# A minibinder for FlgN, one replacement after another

Our target is FlgN, a flagellar protein from Bacillota, and the sequence here may cover just one domain of it. The site is almost entirely helical, mixing hydrophobic patches with charged side chains.

The target sequence: MDSLYQLLKEYTEIYKMFLELEYDKYEAVIEDDVIALDNIVSQEEVYYLQMKGIEHKREKLLNSLELSGKTLKEIIDAAENESKIKLQEQFEELNNKIKELNKINDLLKIVIEVRLRRINNKMNNLGEKENIYTNDKSKNVTEGLLISHKI

Our starting binder, 68 residues long: SYIRRLIARLRRLIRSPGIDGASVRDLRAWLRIVEIYEAHFRRPERWEELAEALWTGESPAAARRARR

Predicted structure:
């Protein structure tokens, strides 16, 4: 079906754009670039909404074709020779993008976890100094040390 | 979770008496980063699994029924 092929192309293009954002997000996490992270997160929300819109289009299209509940693989397996080749090629491109997206998301979870642990450790150090401030020297050093280390 | 506790601690430190403006700016940047990272972990992996299943030959019926 040409309509299904065009829908898959549209879905694939959204995944390609989202994948580029995830690579940009990886760099922004490493560079600690808050402004870039904010912009990337806002754009990710747009692409998630577009993905939902395509899923609704897909469900409506498949329902109109009496294929509701069928997977893309099942539809391709039943397709005629020319349509089958077009759908197979587009499916393979989409699948490669999804696999690449999963890999970068896994890497992002790892680097984000490291950054969160570093922030948590810094906050724990502040908590220890606050708890030790019953010692007069610790009280003065703790406040100055925190602000001094940031500068 | 520890992420939520970290957010609460950062908010408390930002309100600390005697804290200077540069320290507040740095802590607000850290708070924003932690909020973005929490949102990344809250993002539904189920949504990505659903999209992959619908397009790659997995059975997606459970995902559609979950909306109902």
């Amino acid at each position: 079906m040409d309509s299904l092929y065009q829908l898959l192309k549209e879905y694939t293009e959204i995944y390609k754009m989202f994948l580029e954002l995830e690579y940009d997000k990886y760099e922004a996490v490493i560079e600690d670039d808050v402004i870039a992270l904010d912009n990337i997160v806002s754009q990710e929300e747009v692409y998630y909404l577009q993905m939902k819109g395509i899923e609704h289009k897909r469900e409506k299209l498949l329902n109109s074709l009496e294929l509701s509940g069928k997977t893309l693989k099942e539809i391709i397996d039943a397709a005629e020779n020319e349509s089958k080749i077009k759908l197979q090629e587009q499916f393979e491109e989409l699948n490669n993008k999804i696999k690449e997206l999963n890999k970068i998301n896994d890497l992002l979870k790892i680097v984000i976890e490291v950054r969160l642990r570093r922030i948590n450790n810094k906050m724990n150090n502040l908590g220890e100094k606050e708890n030790i401030y019953t010692n007069d020297k610790s009280k003065n050093v703790t406040e100055g040390l925190l602000i001094s280390h940031k500068i | 979770s520890y992420i939520r506790r970290l957010i609460a601690r950062l908010r408390r430190l930002i309100r600390s008496p005697g804290i200077d403006g540069a320290s507040v700016r740095d802590l607000r940047a850290w708070l924003r980063i932690v909020e973005i990272y929490e949102a990344h972990f809250r993002r539904p992996e189920r949504w990505e699994e659903l999209a992959e299943a619908l397009w790659t030959g997995e059975s997606p019926a459970a995902a559609r029924r979950a909306r109902r």

The binder's first helix lies against the target's L116, N120 and M123. Its long second helix runs from around target I119, past L37 and the acidic D38, and on to Y48 and M51.

Every structure and outcome we discuss is a computed prediction, with no experimental check. In each trial, a script makes one or more replacements in the best binder so far, which we call the template.

## Trial 1: R64N

We begin in the binder's third helix, where R64 has no lasting contact with FlgN. The R64N variant is predicted to keep about the affinity of the template. Asparagine makes no lasting contact either, which probably explains the indifference. We keep the starting design.

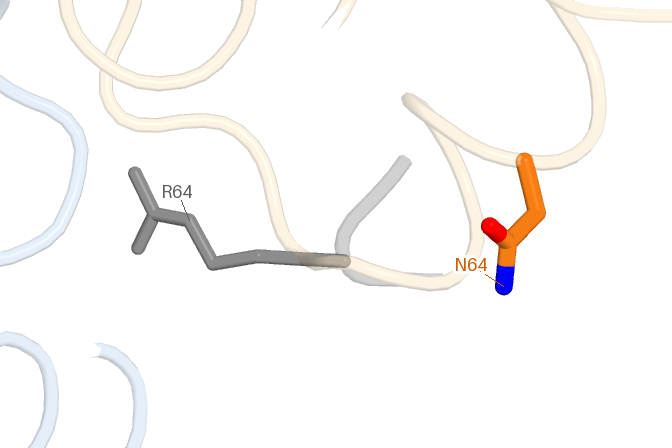
R64N, with the old binder overlaid on the new pose, the old side chain gray and the new one orange; target residues, blue in these close-ups, are too distant to appear here. In every panel, a dashed line is a polar contact in that particular model; the text follows the consensus of the predictions, so the two can differ.

## Trial 2: I36L

In the binder's second helix, I36 rests against target L37, D38 and V41. The predicted effect of I36L on target engagement is a large improvement, and this becomes our template.

Leucine touches the same residues, but the binder settles differently. Its S23 and L27 reach target L126, and its I33 reaches I119, while its Y2 and L6 let go of N120 and I119, respectively. Leucine branches farther from the backbone than isoleucine and suits a helix better, which may allow this new seating.

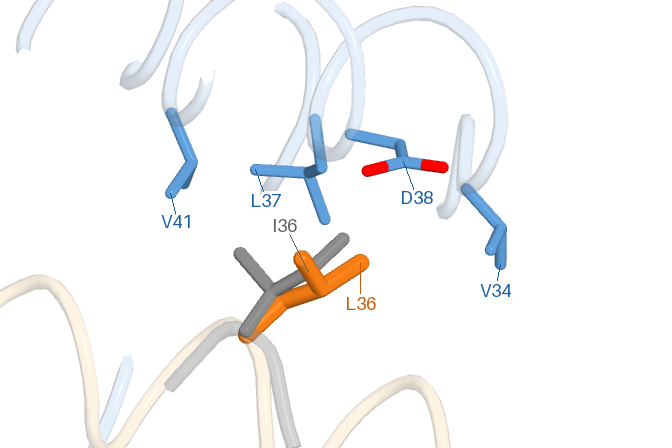
I36L beside target V34, L37, D38 and V41.

## Trial 3: A39Y

One turn along, binder A39 just grazes target V41. The A39Y variant is predicted to be far less able to bind. Tyrosine lies against V41 and E45 and hydrogen bonds to E45, while binder S23 loses target L126. The local gains do not explain the result, though a rigid ring may be awkward to fit here. We set it aside.

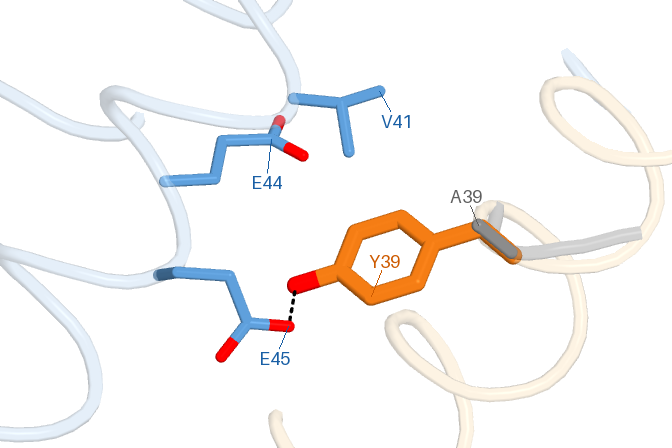
A39Y with target V41, E44 and E45.

## Trial 4: I19F and L27M

Binder I19, in a loop, brushes target E130, and L27, in the second helix, leans on target L126. With I19F and L27M, predicted binding holds steady. Phenylalanine reaches L126 and E130, methionine keeps the L126 contact, and binder R43 picks up target Y48. The patch stays hydrophobic, which may be all it needs. The template stands.

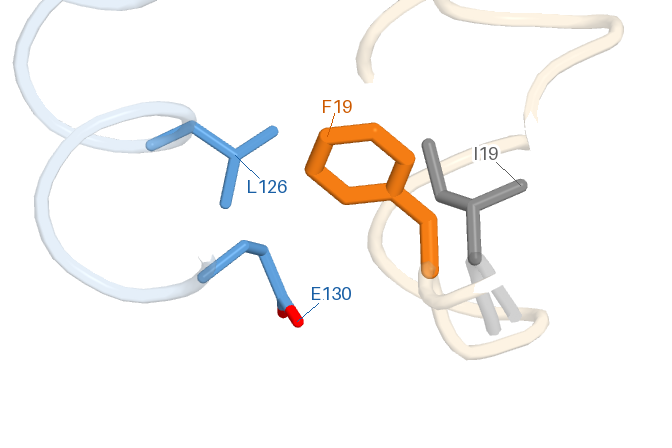
I19F with target L126 and E130.

## Trial 5: R46Q

Farther down the second helix, binder R46 lies against target Y48. For the binder carrying R46Q, the modelled association is on par with the template. Glutamine also meets Y48, so the positive charge seems dispensable. We keep arginine.

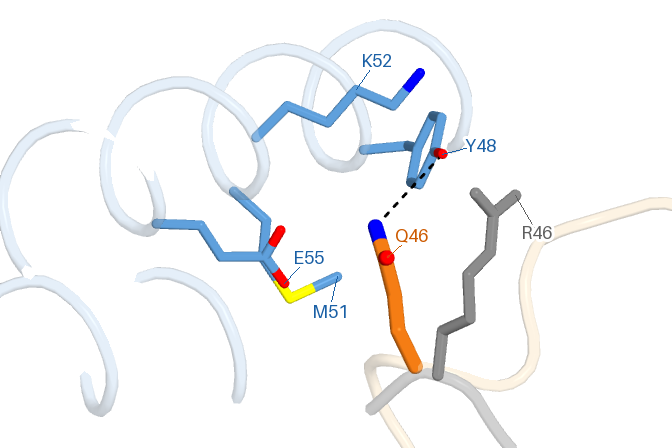
R46Q near target Y48, M51, K52 and E55.

## Trial 6: R46H and E48K

We return to binder R46, against target Y48, and pair it with binder E48, which skims target N102. The R46H and E48K variant is expected to keep roughly the template's affinity. Histidine holds no lasting contact, and lysine only skims N102. Losing one contact and reversing a charge without consequence suggests that both positions are peripheral. Neither replacement goes forward.

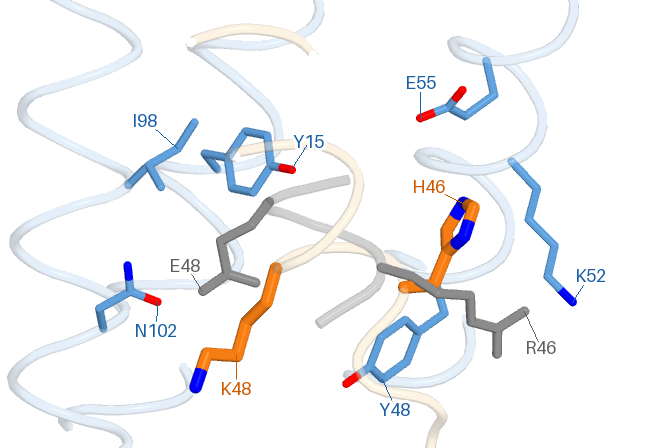
R46H and E48K among target Y15, Y48, K52, E55, I98 and N102.

## Trial 7: F41V

Binder F41, midway along the second helix, sits against target K109 and I112. The computed effect of F41V is a large drop in target engagement. Valine holds neither contact. Binder S23 and L27 also leave target L126, although Y2 regains N120. Valine is probably too short to cover I112 and the hydrocarbon stem of K109, so phenylalanine stays.

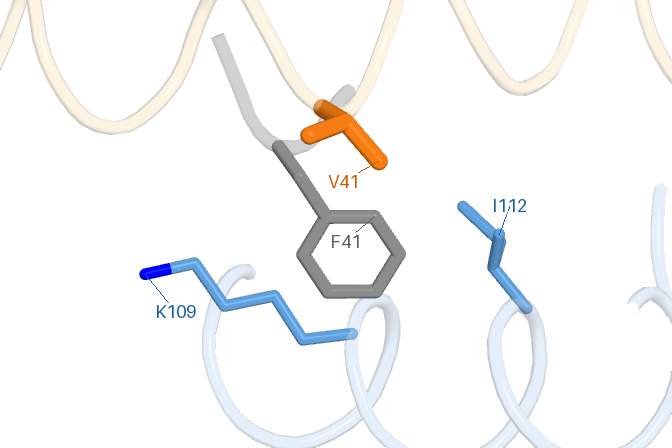
F41V opposite target K109 and I112.

## Trial 8: Y2K and L36V

Binder Y2, in the first helix, lightly touches target L116, R117 and N120, while L36 covers target L37, D38 and V41. Y2K and L36V together are predicted to leave the binder much less able to bind, and we discard them.

Lysine finds no stable partner, valine retains only L37, and binder L50 loses target M51. A short residue branched near the backbone may suit position 36 poorly, but we cannot separate that from Y2K.

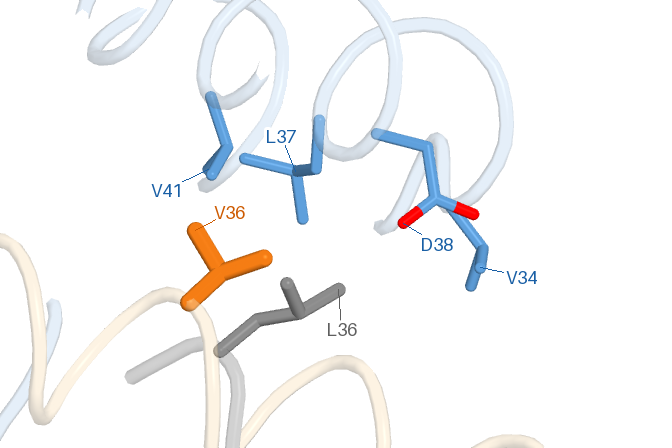
L36V beside target V34, L37, D38 and V41.

## Trial 9: F41M

Back to binder F41 and its partners, target K109 and I112. With F41M, predicted binding weakens, though less than with valine. Methionine reaches both partners, but the binder moves: its S23, I33 and L54 lose target L126, I119 and L72, respectively, while Y2 gains N120. Reach appears to help, yet a flexible chain may brace this spot less well than a broad ring. Again we keep phenylalanine.

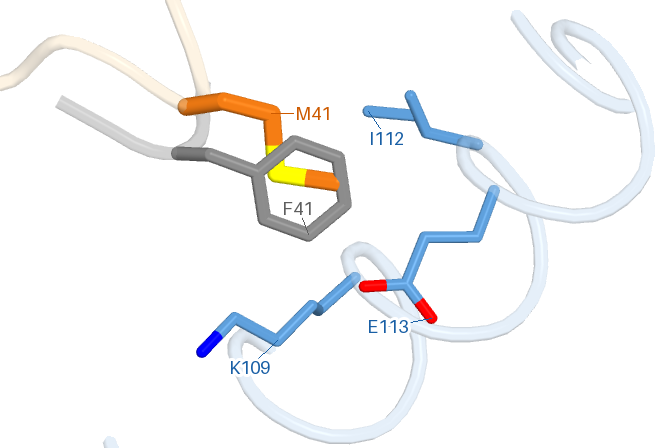
F41M with target K109, I112 and E113.

## Trial 10: I33L

Binder I33, in the second helix, contacts the target's V34 and I119. For the I33L binder, predicted association is about level with the template. Leucine keeps both partners. Farther away, contacts trade places: binder W55 gains target L8 and Y11, for instance, while R46 and L50 lose target Y48 and M51. Either hydrophobic shape seems to serve, and the template is unchanged.

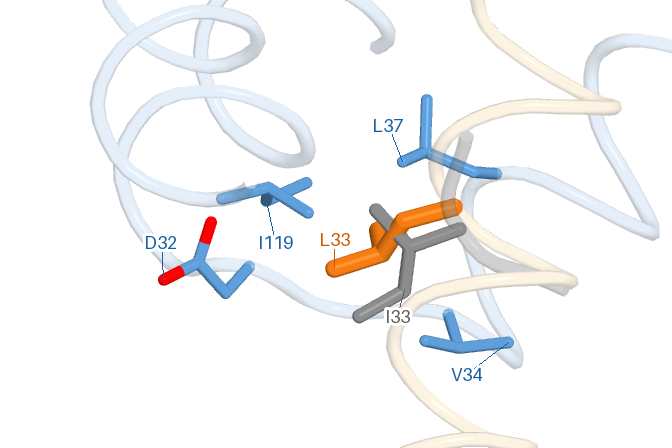
I33L near target D32, V34, L37 and I119.

## Trial 11: L36I and H40L

Binder L36 lies on target L37, D38 and V41. Its neighbor on the next turn, H40, hydrogen bonds to target K25 and nestles against K25, L108 and I112. The L36I and H40L variant is predicted to lose affinity, so we leave it behind.

The binder repositions, and isoleucine misses V41. Leucine 40 touches K25 and V41, but gives up L108, I112 and the hydrogen bond. That loss could matter, but trial 2 already favors leucine at 36, so we cannot single out H40L.

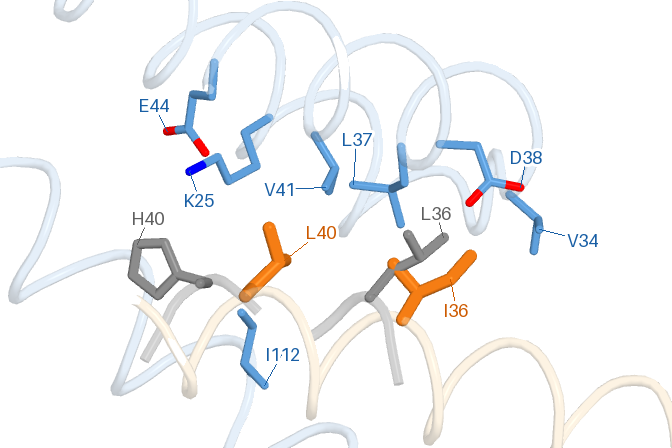
H40L and L36I with target K25, V34, L37, D38, V41, E44 and I112.

## Trial 12: I19K and V34I

The binder's loop residue I19 brushes target E130, and its second-helix V34 fits against target L116 and I119. The modelled effect of I19K and V34I is reduced engagement, and we retain neither.

Lysine forms no lasting pair with E130, while isoleucine keeps valine's partners. Binder Y2 and E48 gain target N120 and N102, but L13 loses target M123, and S23 and L27 lose L126. Either the new charge or the extra bulk might unsettle that hydrophobic end of the interface.

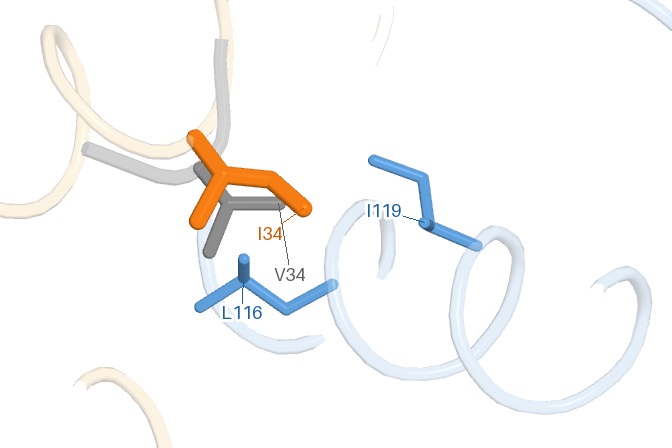
V34I against target L116 and I119.

## Trial 13: L27Q

Now we change binder L27 alone, where it leans on target L126. L27Q is predicted to leave the binder far less able to bind. Glutamine still touches L126, but binder S23 loses it, I33 leaves target I119, and H40 no longer nestles against K25. A polar amide is probably a poor cover for leucine, which fits the tolerance of methionine in trial 4. L27 stays.

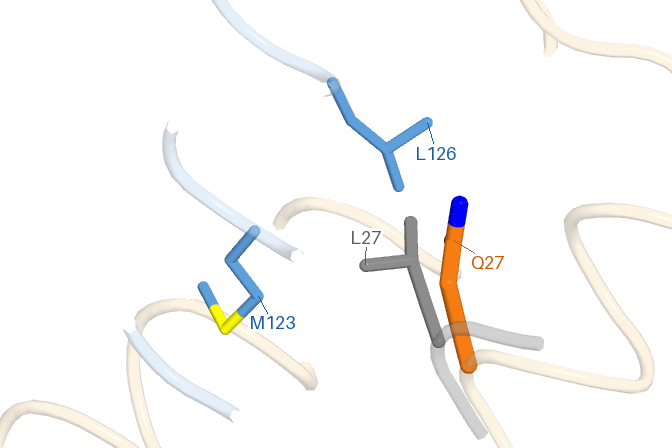
L27Q with target M123 and L126.

## Trial 14: A39R and R43L

In the second helix, binder A39 grazes target V41, and R43 only glances off target F18 and N105. With A39R and R43L, predicted binding improves, giving us a new template.

Arginine 39 forms salt bridges with target D38 and E45 and lies across V41, which binder L36 releases. Leucine 43 settles against target E44, E45 and Y48. Unlike tyrosine, arginine brings flexibility and a complementary charge, while leucine can cover a ring and the glutamates' stems. Both are plausible contributors, and neither is tested alone.

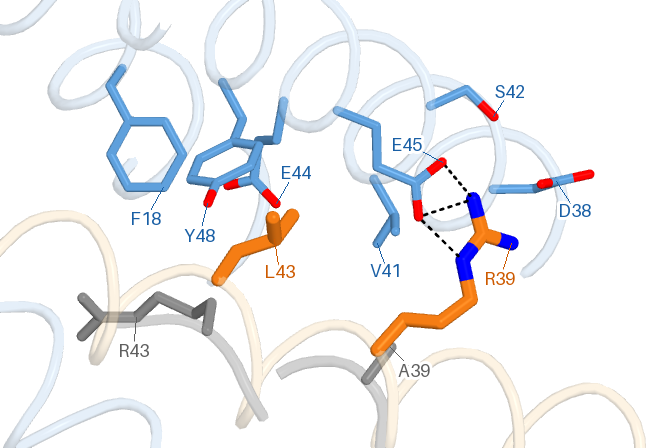
R43L and A39R among target F18, D38, V41, S42, E44, E45 and Y48.

## Trial 15: P44S

Binder P44 sits within the second helix, in faint contact with target E22 and N105. For the binder carrying P44S, association is predicted to be favored over the template, and we adopt it.

Serine merely brushes N105. Elsewhere, binder R39 gains a hydrogen bond to target S42, R46 loses one to Y48, and W55 trades target K73 for N95. Serine's own contacts explain little, but replacing proline restores a backbone hydrogen-bond donor and may relax the helix.

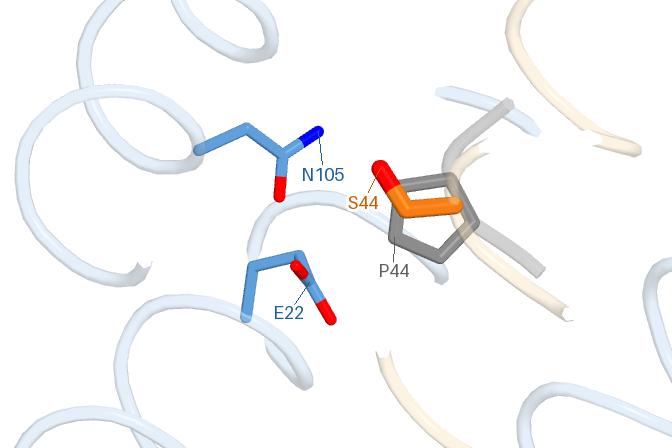
P44S near target E22 and N105.

## Trial 16: R39K and A53E

Binder R39 now bridges to target D38 and E45, touches V41 and hydrogen bonds to S42. Binder A53, down the same helix, skims target E55 and R58. The R39K and A53E variant is expected to roughly match the template's affinity.

Lysine keeps V41 and the E45 salt bridge but drops D38 and S42. Glutamate 53 comes near the like-charged E55, and binder L43 loses target E44 and Y48. The contacts look poorer than the outcome, though a positive charge at 39 may suffice. The template stands.

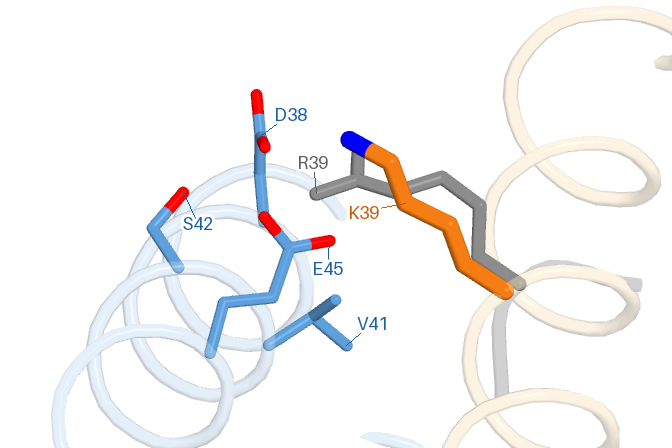
R39K with target D38, V41, S42 and E45.

## Trial 17: S16N

Binder S16 is in a loop, with no persistent target partner. The predicted effect of S16N is engagement comparable to the template. Asparagine also stays free of the target, so this polar exchange presumably has little to act on. We keep serine.

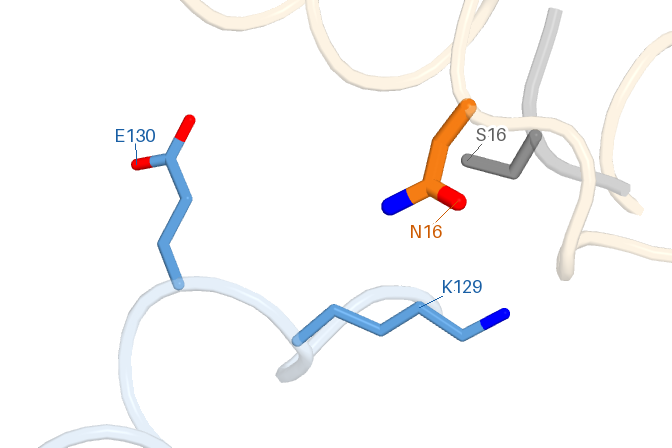
S16N with target K129 and E130.

## Trial 18: E48N

In the current template, second-helix E48 has no lasting contact with FlgN. E48N is predicted to leave the binder about as able to bind. Asparagine grazes target N102, and binder A51 gains a backbone hydrogen bond to target Y15. As in trial 6, charge at 48 seems to matter little, and we keep glutamate.

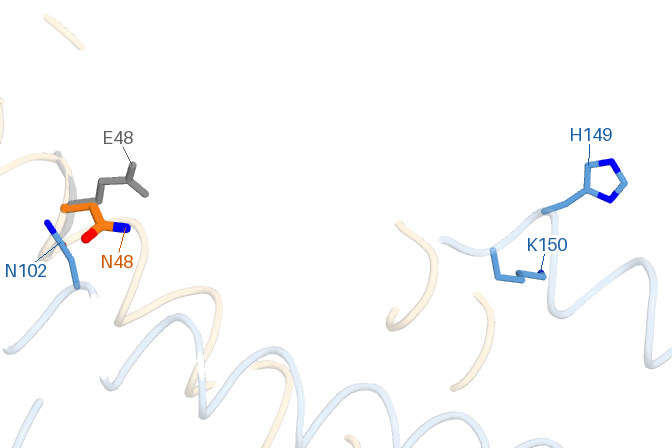
E48N with target N102, H149 and K150.

## What FlgN asks of a binder

The best design overall comes from trial 15 and carries I36L, A39R, R43L and P44S. It is predicted to bind far better than our starting design, with a confidently modelled interface.

Its sequence: SYIRRLIARLRRLIRSPGIDGASVRDLRAWLRIVELYERHFRLSERWEELAEALWTGESPAAARRARR

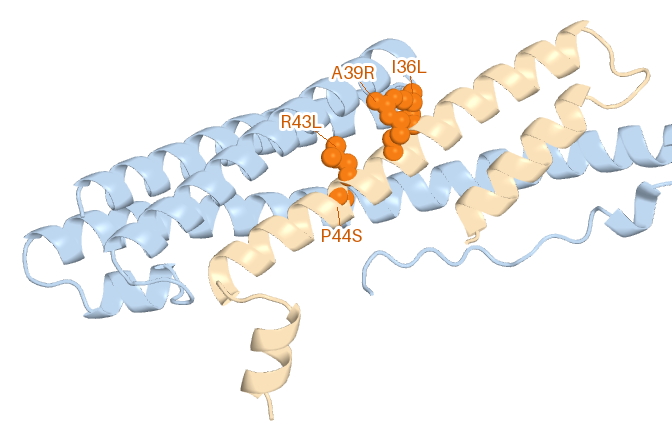
The whole final complex, with the target pale blue, the binder pale orange and side chains that differ from the start as orange spheres.

The predictions favor a long helix with a mostly hydrophobic face. At its center, they favor leucine at binder position 36, against target L37 and D38, and phenylalanine at 41, against K109 and I112. Position 27 needs a hydrophobic chain for target L126, and 33 accepts isoleucine or leucine. Binder H40, bonded to target K25, and V34 are worth keeping, though both are tested only in pairs.

Beside the target's acidic D38 and E45, the predictions favor a long, positive side chain at 39 together with leucine at 43, and serine over proline at 44. The binder's first helix covers target M123, W30 and Y37 cover I119 and I112, and W47 meets the aromatic patch around F18 and Y48, although these contacts go untested. Binder positions 16, 46, 48 and 64 tolerate the replacements tried.

What the predictions ask us to avoid is a shorter or more flexible side chain at 41, glutamine at 27, tyrosine at 39, and isoleucine, or probably valine, at 36.